The target is a Streptomyces protein of the ArsC/Spx/MgsR family, or possibly one domain of it. Its binding site is a patch of loops and neighbouring helices, rich in arginine, and the binder is a helical miniprotein of 90 residues. Every structure and binding outcome here comes from a computer prediction, and none from an experiment.

The target's sequence is: MEIWINPACSKCRSALSLLDAEAAQYTVRHYLEEPPTVAERDAVLRRLALEPWDLTRLGEPVAAELGLATWPREAADRTRWIETPAAHPALIQRPVITADDGTAVLGRSPESVRSVLPRHRDTSSAAAEQ

The starting binder's sequence is: RSRRELFEAAFRFAEALRALAGKSSEEVVNVVRQWIDDNEMDLFEPLARALRRALRRARGKSAREVIRDVLRIFARHLGGREEFERLFNQ

At the outset, the binder's first helix lies against the target's Gly59 and Ala64, and the following loop reaches the target's Ala69. The binder's second helix and the loop after it run from the target's Arg73, past Arg57, Gln93, Arg94 and Arg108, to Ser10, Lys11, Arg13 and Ser14. Each candidate alters the best design so far and is compared with it.

What happens if we change the binder's arginine 1 to asparagine, at the chain's tip, and arginine 12 to tyrosine, in the first helix? Predicted binding is reduced. The arginines only graze the target, at Ala8 and Pro61 respectively, yet the candidate has no reliable placement. Such faint contacts do not explain the loss, and neither change can be singled out.

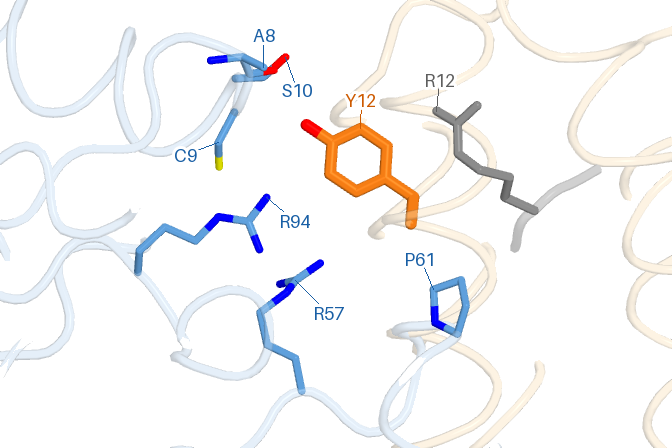
Arginine 12 to tyrosine, overlaid on the earlier pose near the target's Ala8, Arg57 and Pro61, with the old side chain gray, the new one orange and target residues blue. Each close-up shows one of several predicted models, with close polar atoms joined by dashes; a bond that most other predictions lack is treated as absent in the text.

How about glutamate 27 to glycine, in the binder's second helix? This candidate ranks worse. Glu27 forms a salt bridge with the target's Arg73, and with glycine the binder's position becomes uncertain. Glycine offers no charge and tends to loosen helices, so either effect could be responsible.

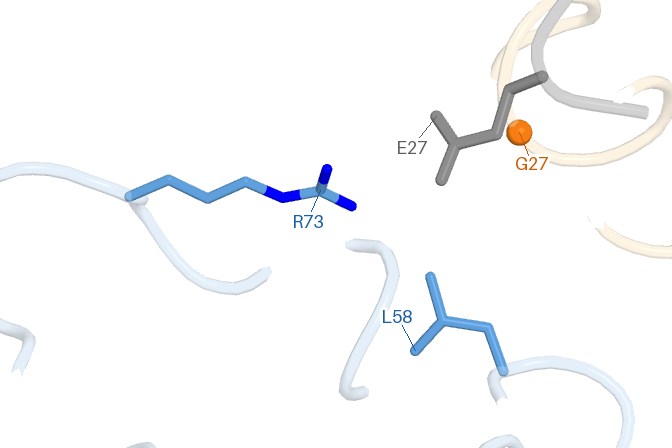
Glutamate 27 to glycine, with the target's Leu58 and Arg73.

What does aspartate 38 to proline do, near the end of that helix? It reduces predicted binding, leaving no dependable model of the complex. The binder's Asp38 makes salt bridges with the target's Arg57, Arg94 and Arg108, while its backbone hydrogen-bonds to the target's Ser10. Proline lacks the charge and constrains the backbone, so it probably disturbs both kinds of contact.

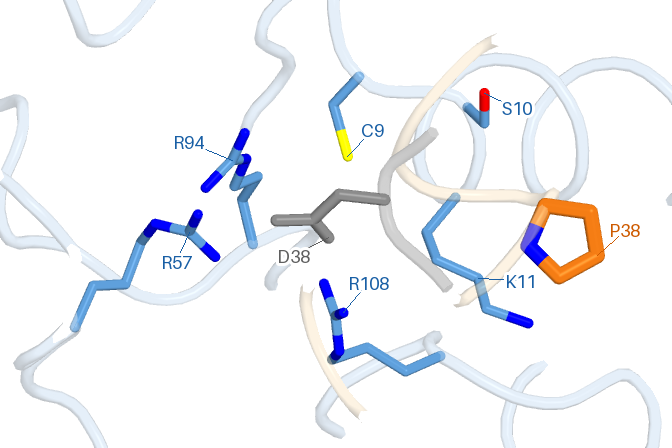
Aspartate 38 to proline, overlaid on the earlier pose beside the target's Ser10, Arg57, Arg94 and Arg108.

And if the binder's glutamate 27 goes to arginine? The candidate ranks worse, with no clear docking position. A positive side chain replaces the acid that paired with the target's Arg73. Repulsion may contribute, but since glycine also lowers the ranking, the simplest shared explanation is the missing salt bridge.

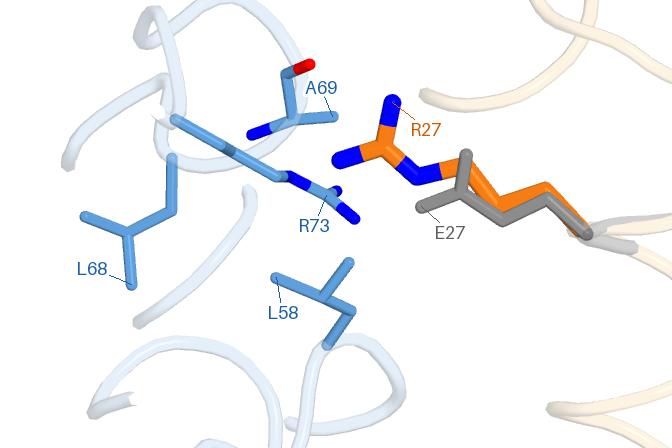
Glutamate 27 to arginine, overlaid on the earlier pose near the target's Leu58, Ala69 and Arg73.

Where does aspartate 38 to glutamate leave the binder? Predicted binding is reduced, and the pose is again unresolved. Glutamate keeps the negative charge but carries it one carbon farther out. Charge alone is apparently not enough: aspartate's shorter reach may be what lets it meet the target's arginines while its backbone stays against the target's Ser10.

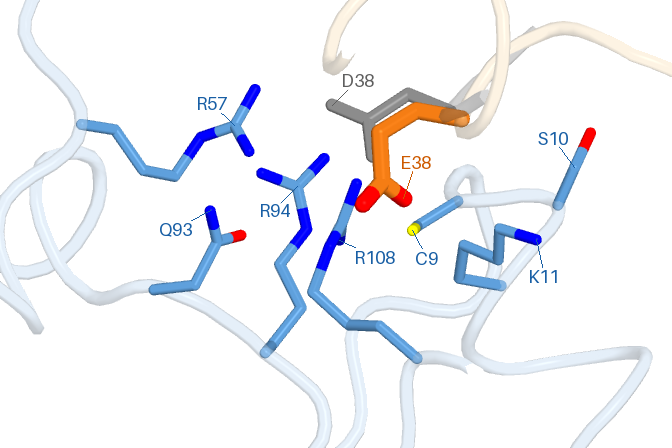
Aspartate 38 to glutamate, overlaid on the earlier pose among the target's Ser10, Arg57, Arg94 and Arg108.

What follows from phenylalanine 13 to isoleucine, in the binder's first helix? It ranks worse. Phe13 rests on the target's Gly59, where the absence of a side chain lets a flat ring approach the backbone. With isoleucine, the prediction does not settle on an arrangement. Although still hydrophobic, this smaller, branched residue may cover that surface poorly.

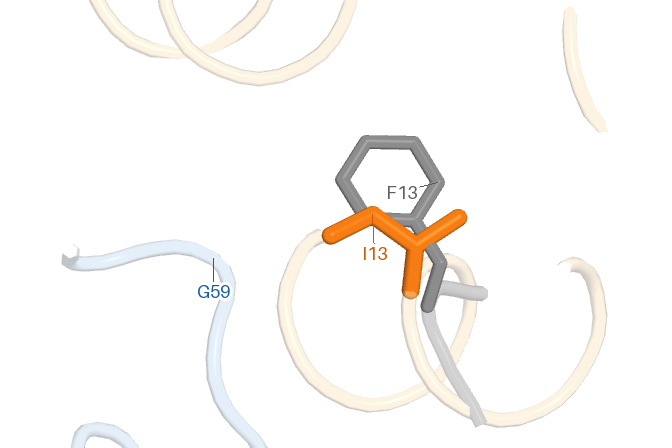
Phenylalanine 13 to isoleucine, overlaid on the earlier pose at the target's Gly59.

How does phenylalanine 13 to aspartate compare with the best design so far? Predicted binding is reduced here too, and no trustworthy pose emerges. A short, charged group replaces the ring that lay on the target's Gly59. Both replacements give up that broad aromatic face, which suggests that its shape matters.

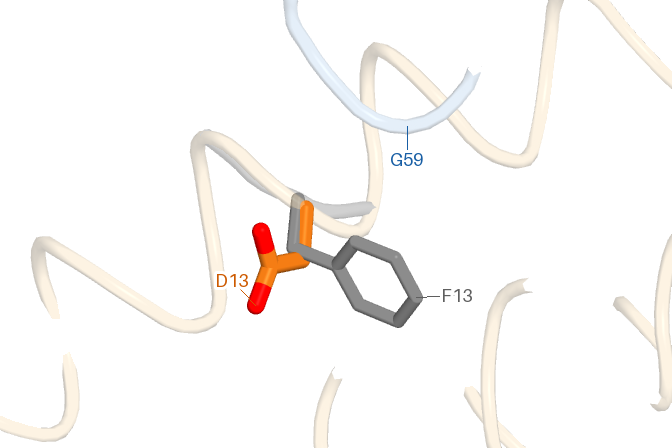
Phenylalanine 13 to aspartate, overlaid on the earlier pose at the target's Gly59.

What about lysine 23 to glutamine, in the loop after the binder's first helix? Predicted binding is improved, and this becomes the best design so far. Both residues lie against the target's Ala69 and hydrogen-bond to its backbone, but lysine also holds a positive charge near the target's Arg73. Neutral glutamine plausibly helps by removing that repulsion.

Other contacts shift too. The binder's Asp37 gains a backbone hydrogen bond to the target's Ser10, while the binder's Met41 loses one. Also gone are the backbone hydrogen bond from the binder's Gln34 to the target's Arg108 and the salt bridge from the binder's Glu40 to the target's Lys11.

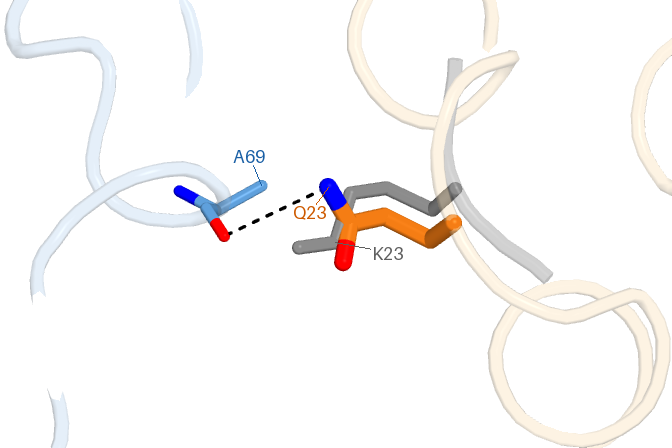
Lysine 23 to glutamine, with the target's Ala69.

With Gln23 in place, what comes of alanine 16 to arginine, in the first helix? The candidate ranks far worse. The binder's Ala16 sits against the target's Gly59, and with arginine there is no convincing fit. A close approach that suits a methyl group probably leaves too little room for a long, charged side chain.

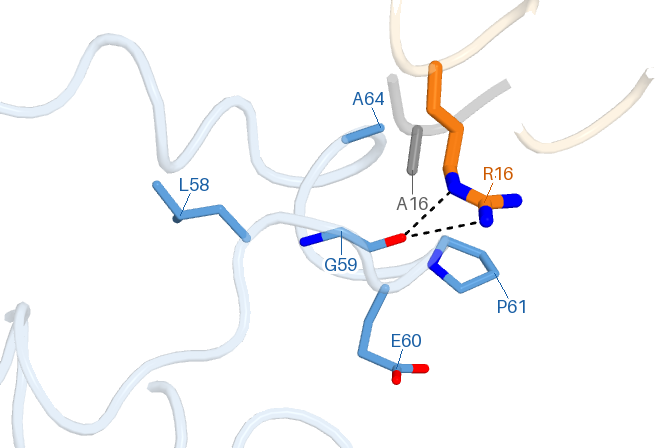
Alanine 16 to arginine, with the target's Leu58, Gly59, Glu60, Pro61 and Ala64.

Suppose we change the binder's methionine 41 to leucine, in the loop after the second helix, and arginine 72 to alanine, in the fourth helix? Predicted binding is reduced, and the placement is doubtful. Met41 only brushes the target's Ser10 and Arg13, and Arg72 has no lasting contact with the target. The contacts offer no explanation, and the effects of the two changes cannot be separated.

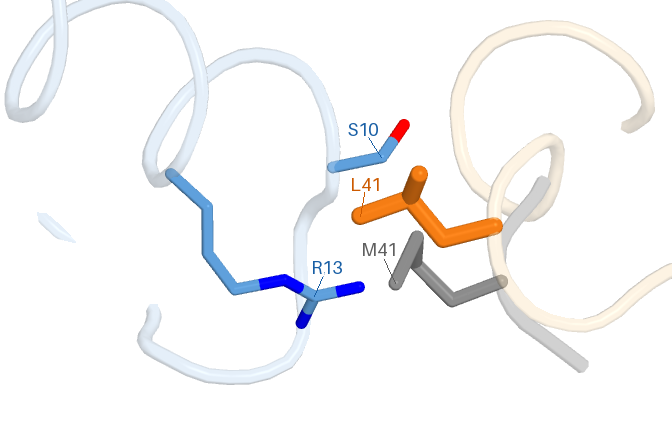
Methionine 41 to leucine, with the target's Ser10 and Arg13.

What if methionine 41 to leucine comes instead with asparagine 39 to arginine, at the end of the binder's second helix? This candidate ranks far better, and both changes are carried forward. Where methionine made only glancing contact, Leu41 nestles against the target's Ser10 and forms a backbone hydrogen bond to it. Arg39, like the asparagine before it, just skims that serine. The binder's Glu40 and Asp42 regain salt bridges with the target's Lys11 and Arg13 respectively, while its Asp37 gives up the backbone hydrogen bond to Ser10.

The loop seems better seated, but neither change is tested alone. Leu41 also appears in the previous candidate, so the credit belongs to the pair.

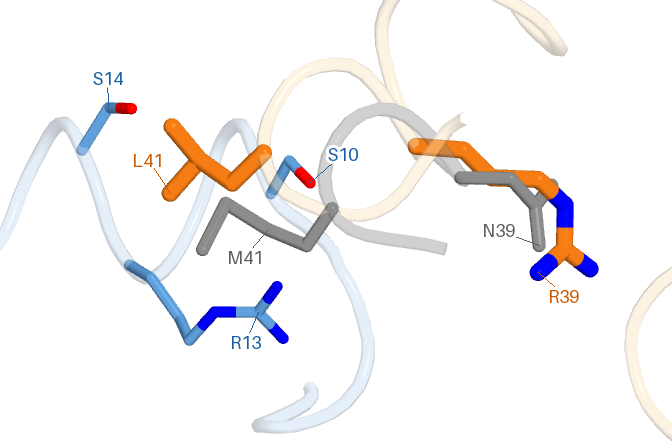
Methionine 41 to leucine and asparagine 39 to arginine, with the target's Ser10, Arg13 and Ser14.

How does this design respond to leucine 20 to isoleucine, in the first helix, together with arginine 39 to serine? Predicted binding is greatly reduced, with no well-defined complex. The binder's Leu20 lightly touches the target's Leu58 and Ala69, and its Arg39 is equally marginal at the target's Ser10. Either might support the binder's own shape, but these contacts do not account for so large a drop.

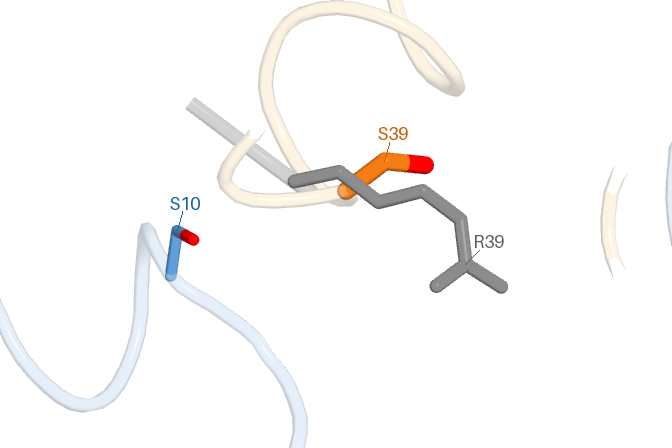
Arginine 39 to serine, overlaid on the earlier pose near the target's Ser10.

What is the effect of glutamine 34 to arginine, in the binder's second helix? It ranks far worse. Gln34 hydrogen-bonds to the target's Gln93 and makes a backbone hydrogen bond with the target's Arg108, whereas the arginine version cannot be placed with confidence. Extra length and positive charge are likely unwelcome so near the target's cluster of arginines.

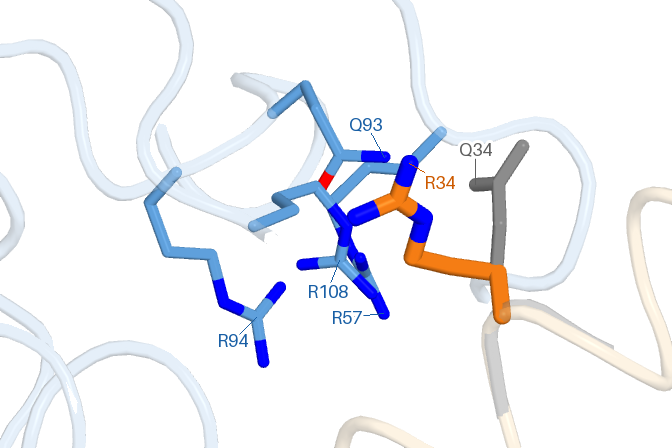
Glutamine 34 to arginine, overlaid on the earlier pose among the target's Arg57, Gln93, Arg94 and Arg108.

What do we get from glutamate 27 to isoleucine along with aspartate 42 to asparagine, in the loop after the binder's second helix? Predicted binding is sharply reduced, and the pose becomes unreliable. At this stage Glu27 leans on the target's Leu58 as well as pairing with its Arg73, and Asp42 pairs with the target's Arg13. Neither replacement can form a salt bridge. The result fits the earlier ones at position 27, but leaves the share of Asp42 unknown.

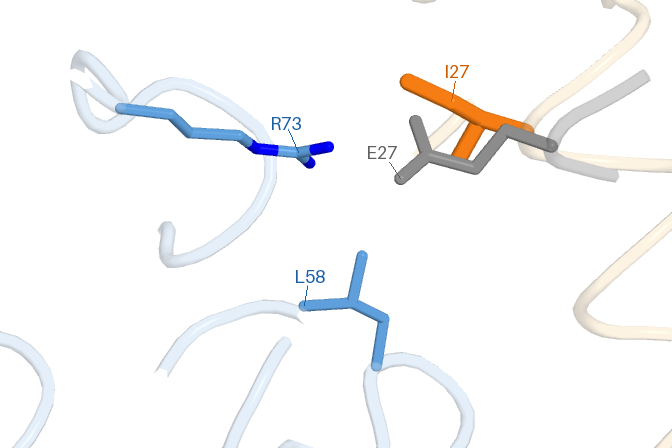
Glutamate 27 to isoleucine, with the target's Leu58 and Arg73.

How does phenylalanine 11 to leucine fare, in the binder's first helix? Predicted binding is improved, making this the best design so far. Neither residue keeps up any contact with the target, though the binder's distant Leu41 now also rests against the target's Arg13. The benefit is presumably indirect, perhaps through the way the binder's helices fit together.

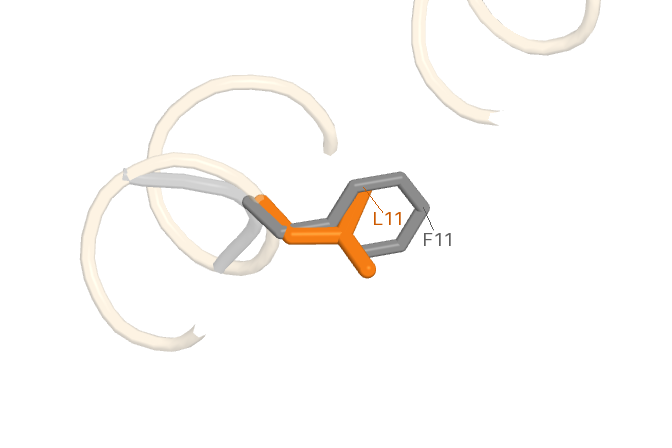
Phenylalanine 11 to leucine, with no target residue near enough to be drawn.

What happens with glutamate 15 to valine, one turn farther along? The candidate ranks far worse. Glu15 has no persistent contact with the target, and valine only just reaches the target's Ala64. Elsewhere, the binder's Glu27 leaves the target's Leu58, its Asp38 stops packing against the target's Cys9, and its Glu40 loses a backbone hydrogen bond to the target's Ser10. Valine suits helices less well than glutamate, so a local distortion may spread across the interface.

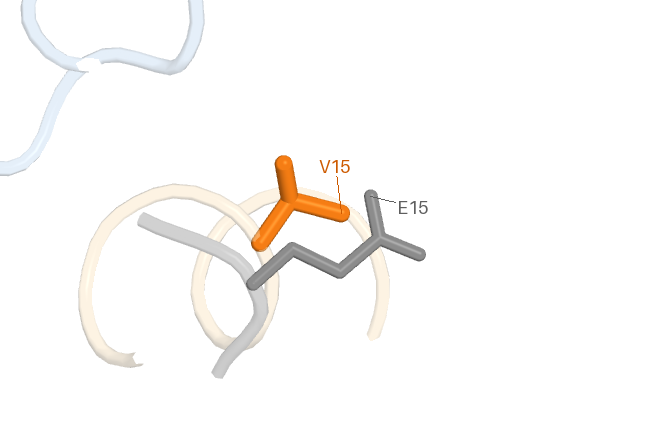
Glutamate 15 to valine, with no target residue close enough to be shown.

And what of glutamine 23 to leucine, in the binder's loop? Predicted binding is essentially unchanged, so glutamine stays. Both residues lie against the target's Ala69, and contact with the target's Leu58 passes from the binder's Glu27 to its Leu20. A polar and a hydrophobic residue serve about equally, supporting the idea that the earlier gain came from removing lysine's charge.

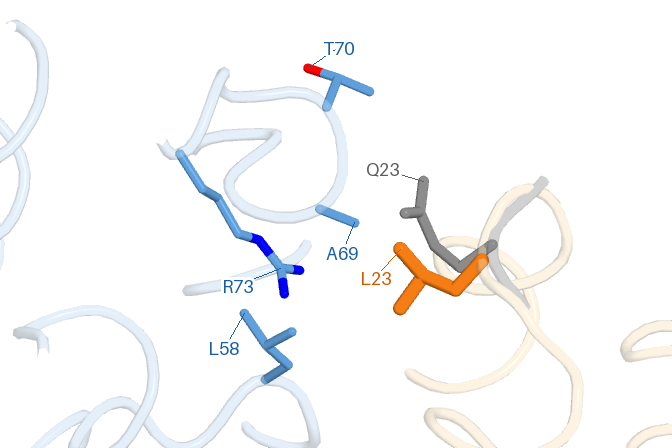
Glutamine 23 to leucine, with the target's Leu58, Ala69, Thr70 and Arg73.

The best design overall thus carries phenylalanine 11 to leucine, lysine 23 to glutamine, asparagine 39 to arginine and methionine 41 to leucine. It ranks far better than the start, and its interface is predicted with confidence.

Its sequence is: RSRRELFEAALRFAEALRALAGQSSEEVVNVVRQWIDDRELDLFEPLARALRRALRRARGKSAREVIRDVLRIFARHLGGREEFERLFNQ

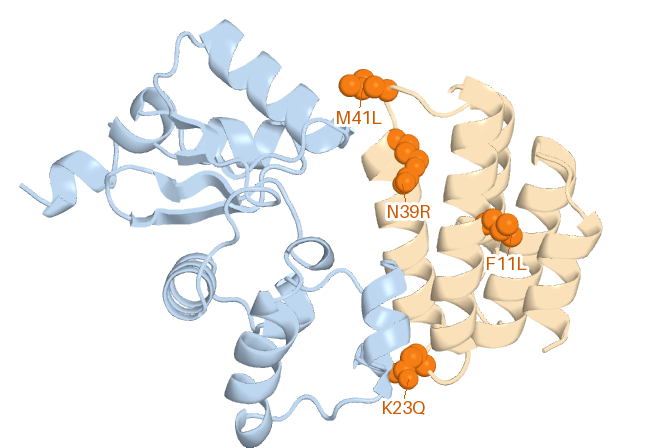
The whole final complex, with the target pale blue, the binder pale orange and the side chains that differ from the start as orange spheres.

What, then, does this target want from a binder? The predictions favor acids placed precisely against its positive charges: the binder's Asp38 among the target's Arg57, Arg94 and Arg108, and the binder's Glu27 at the target's Arg73. The binder's Glu40 and Asp42 extend this pattern to the target's Lys11 and Arg13, though neither is tested alone. Backbone hydrogen bonds hold this region against the target's Ser10, with the binder's Leu41 and Arg39 favored as a pair.

Elsewhere on the binder, the predictions favor an aromatic ring at 13 and a small residue at 16, both facing the target's Gly59, a neutral side chain at 23 against the target's Ala69, and glutamine at 34 for the target's Gln93. Away from direct contact, they prefer leucine to phenylalanine at 11 and glutamate to valine at 15. They argue against positive charge at 23, 27 or 34, a bulky residue at 16, and either proline or the longer glutamate at 38.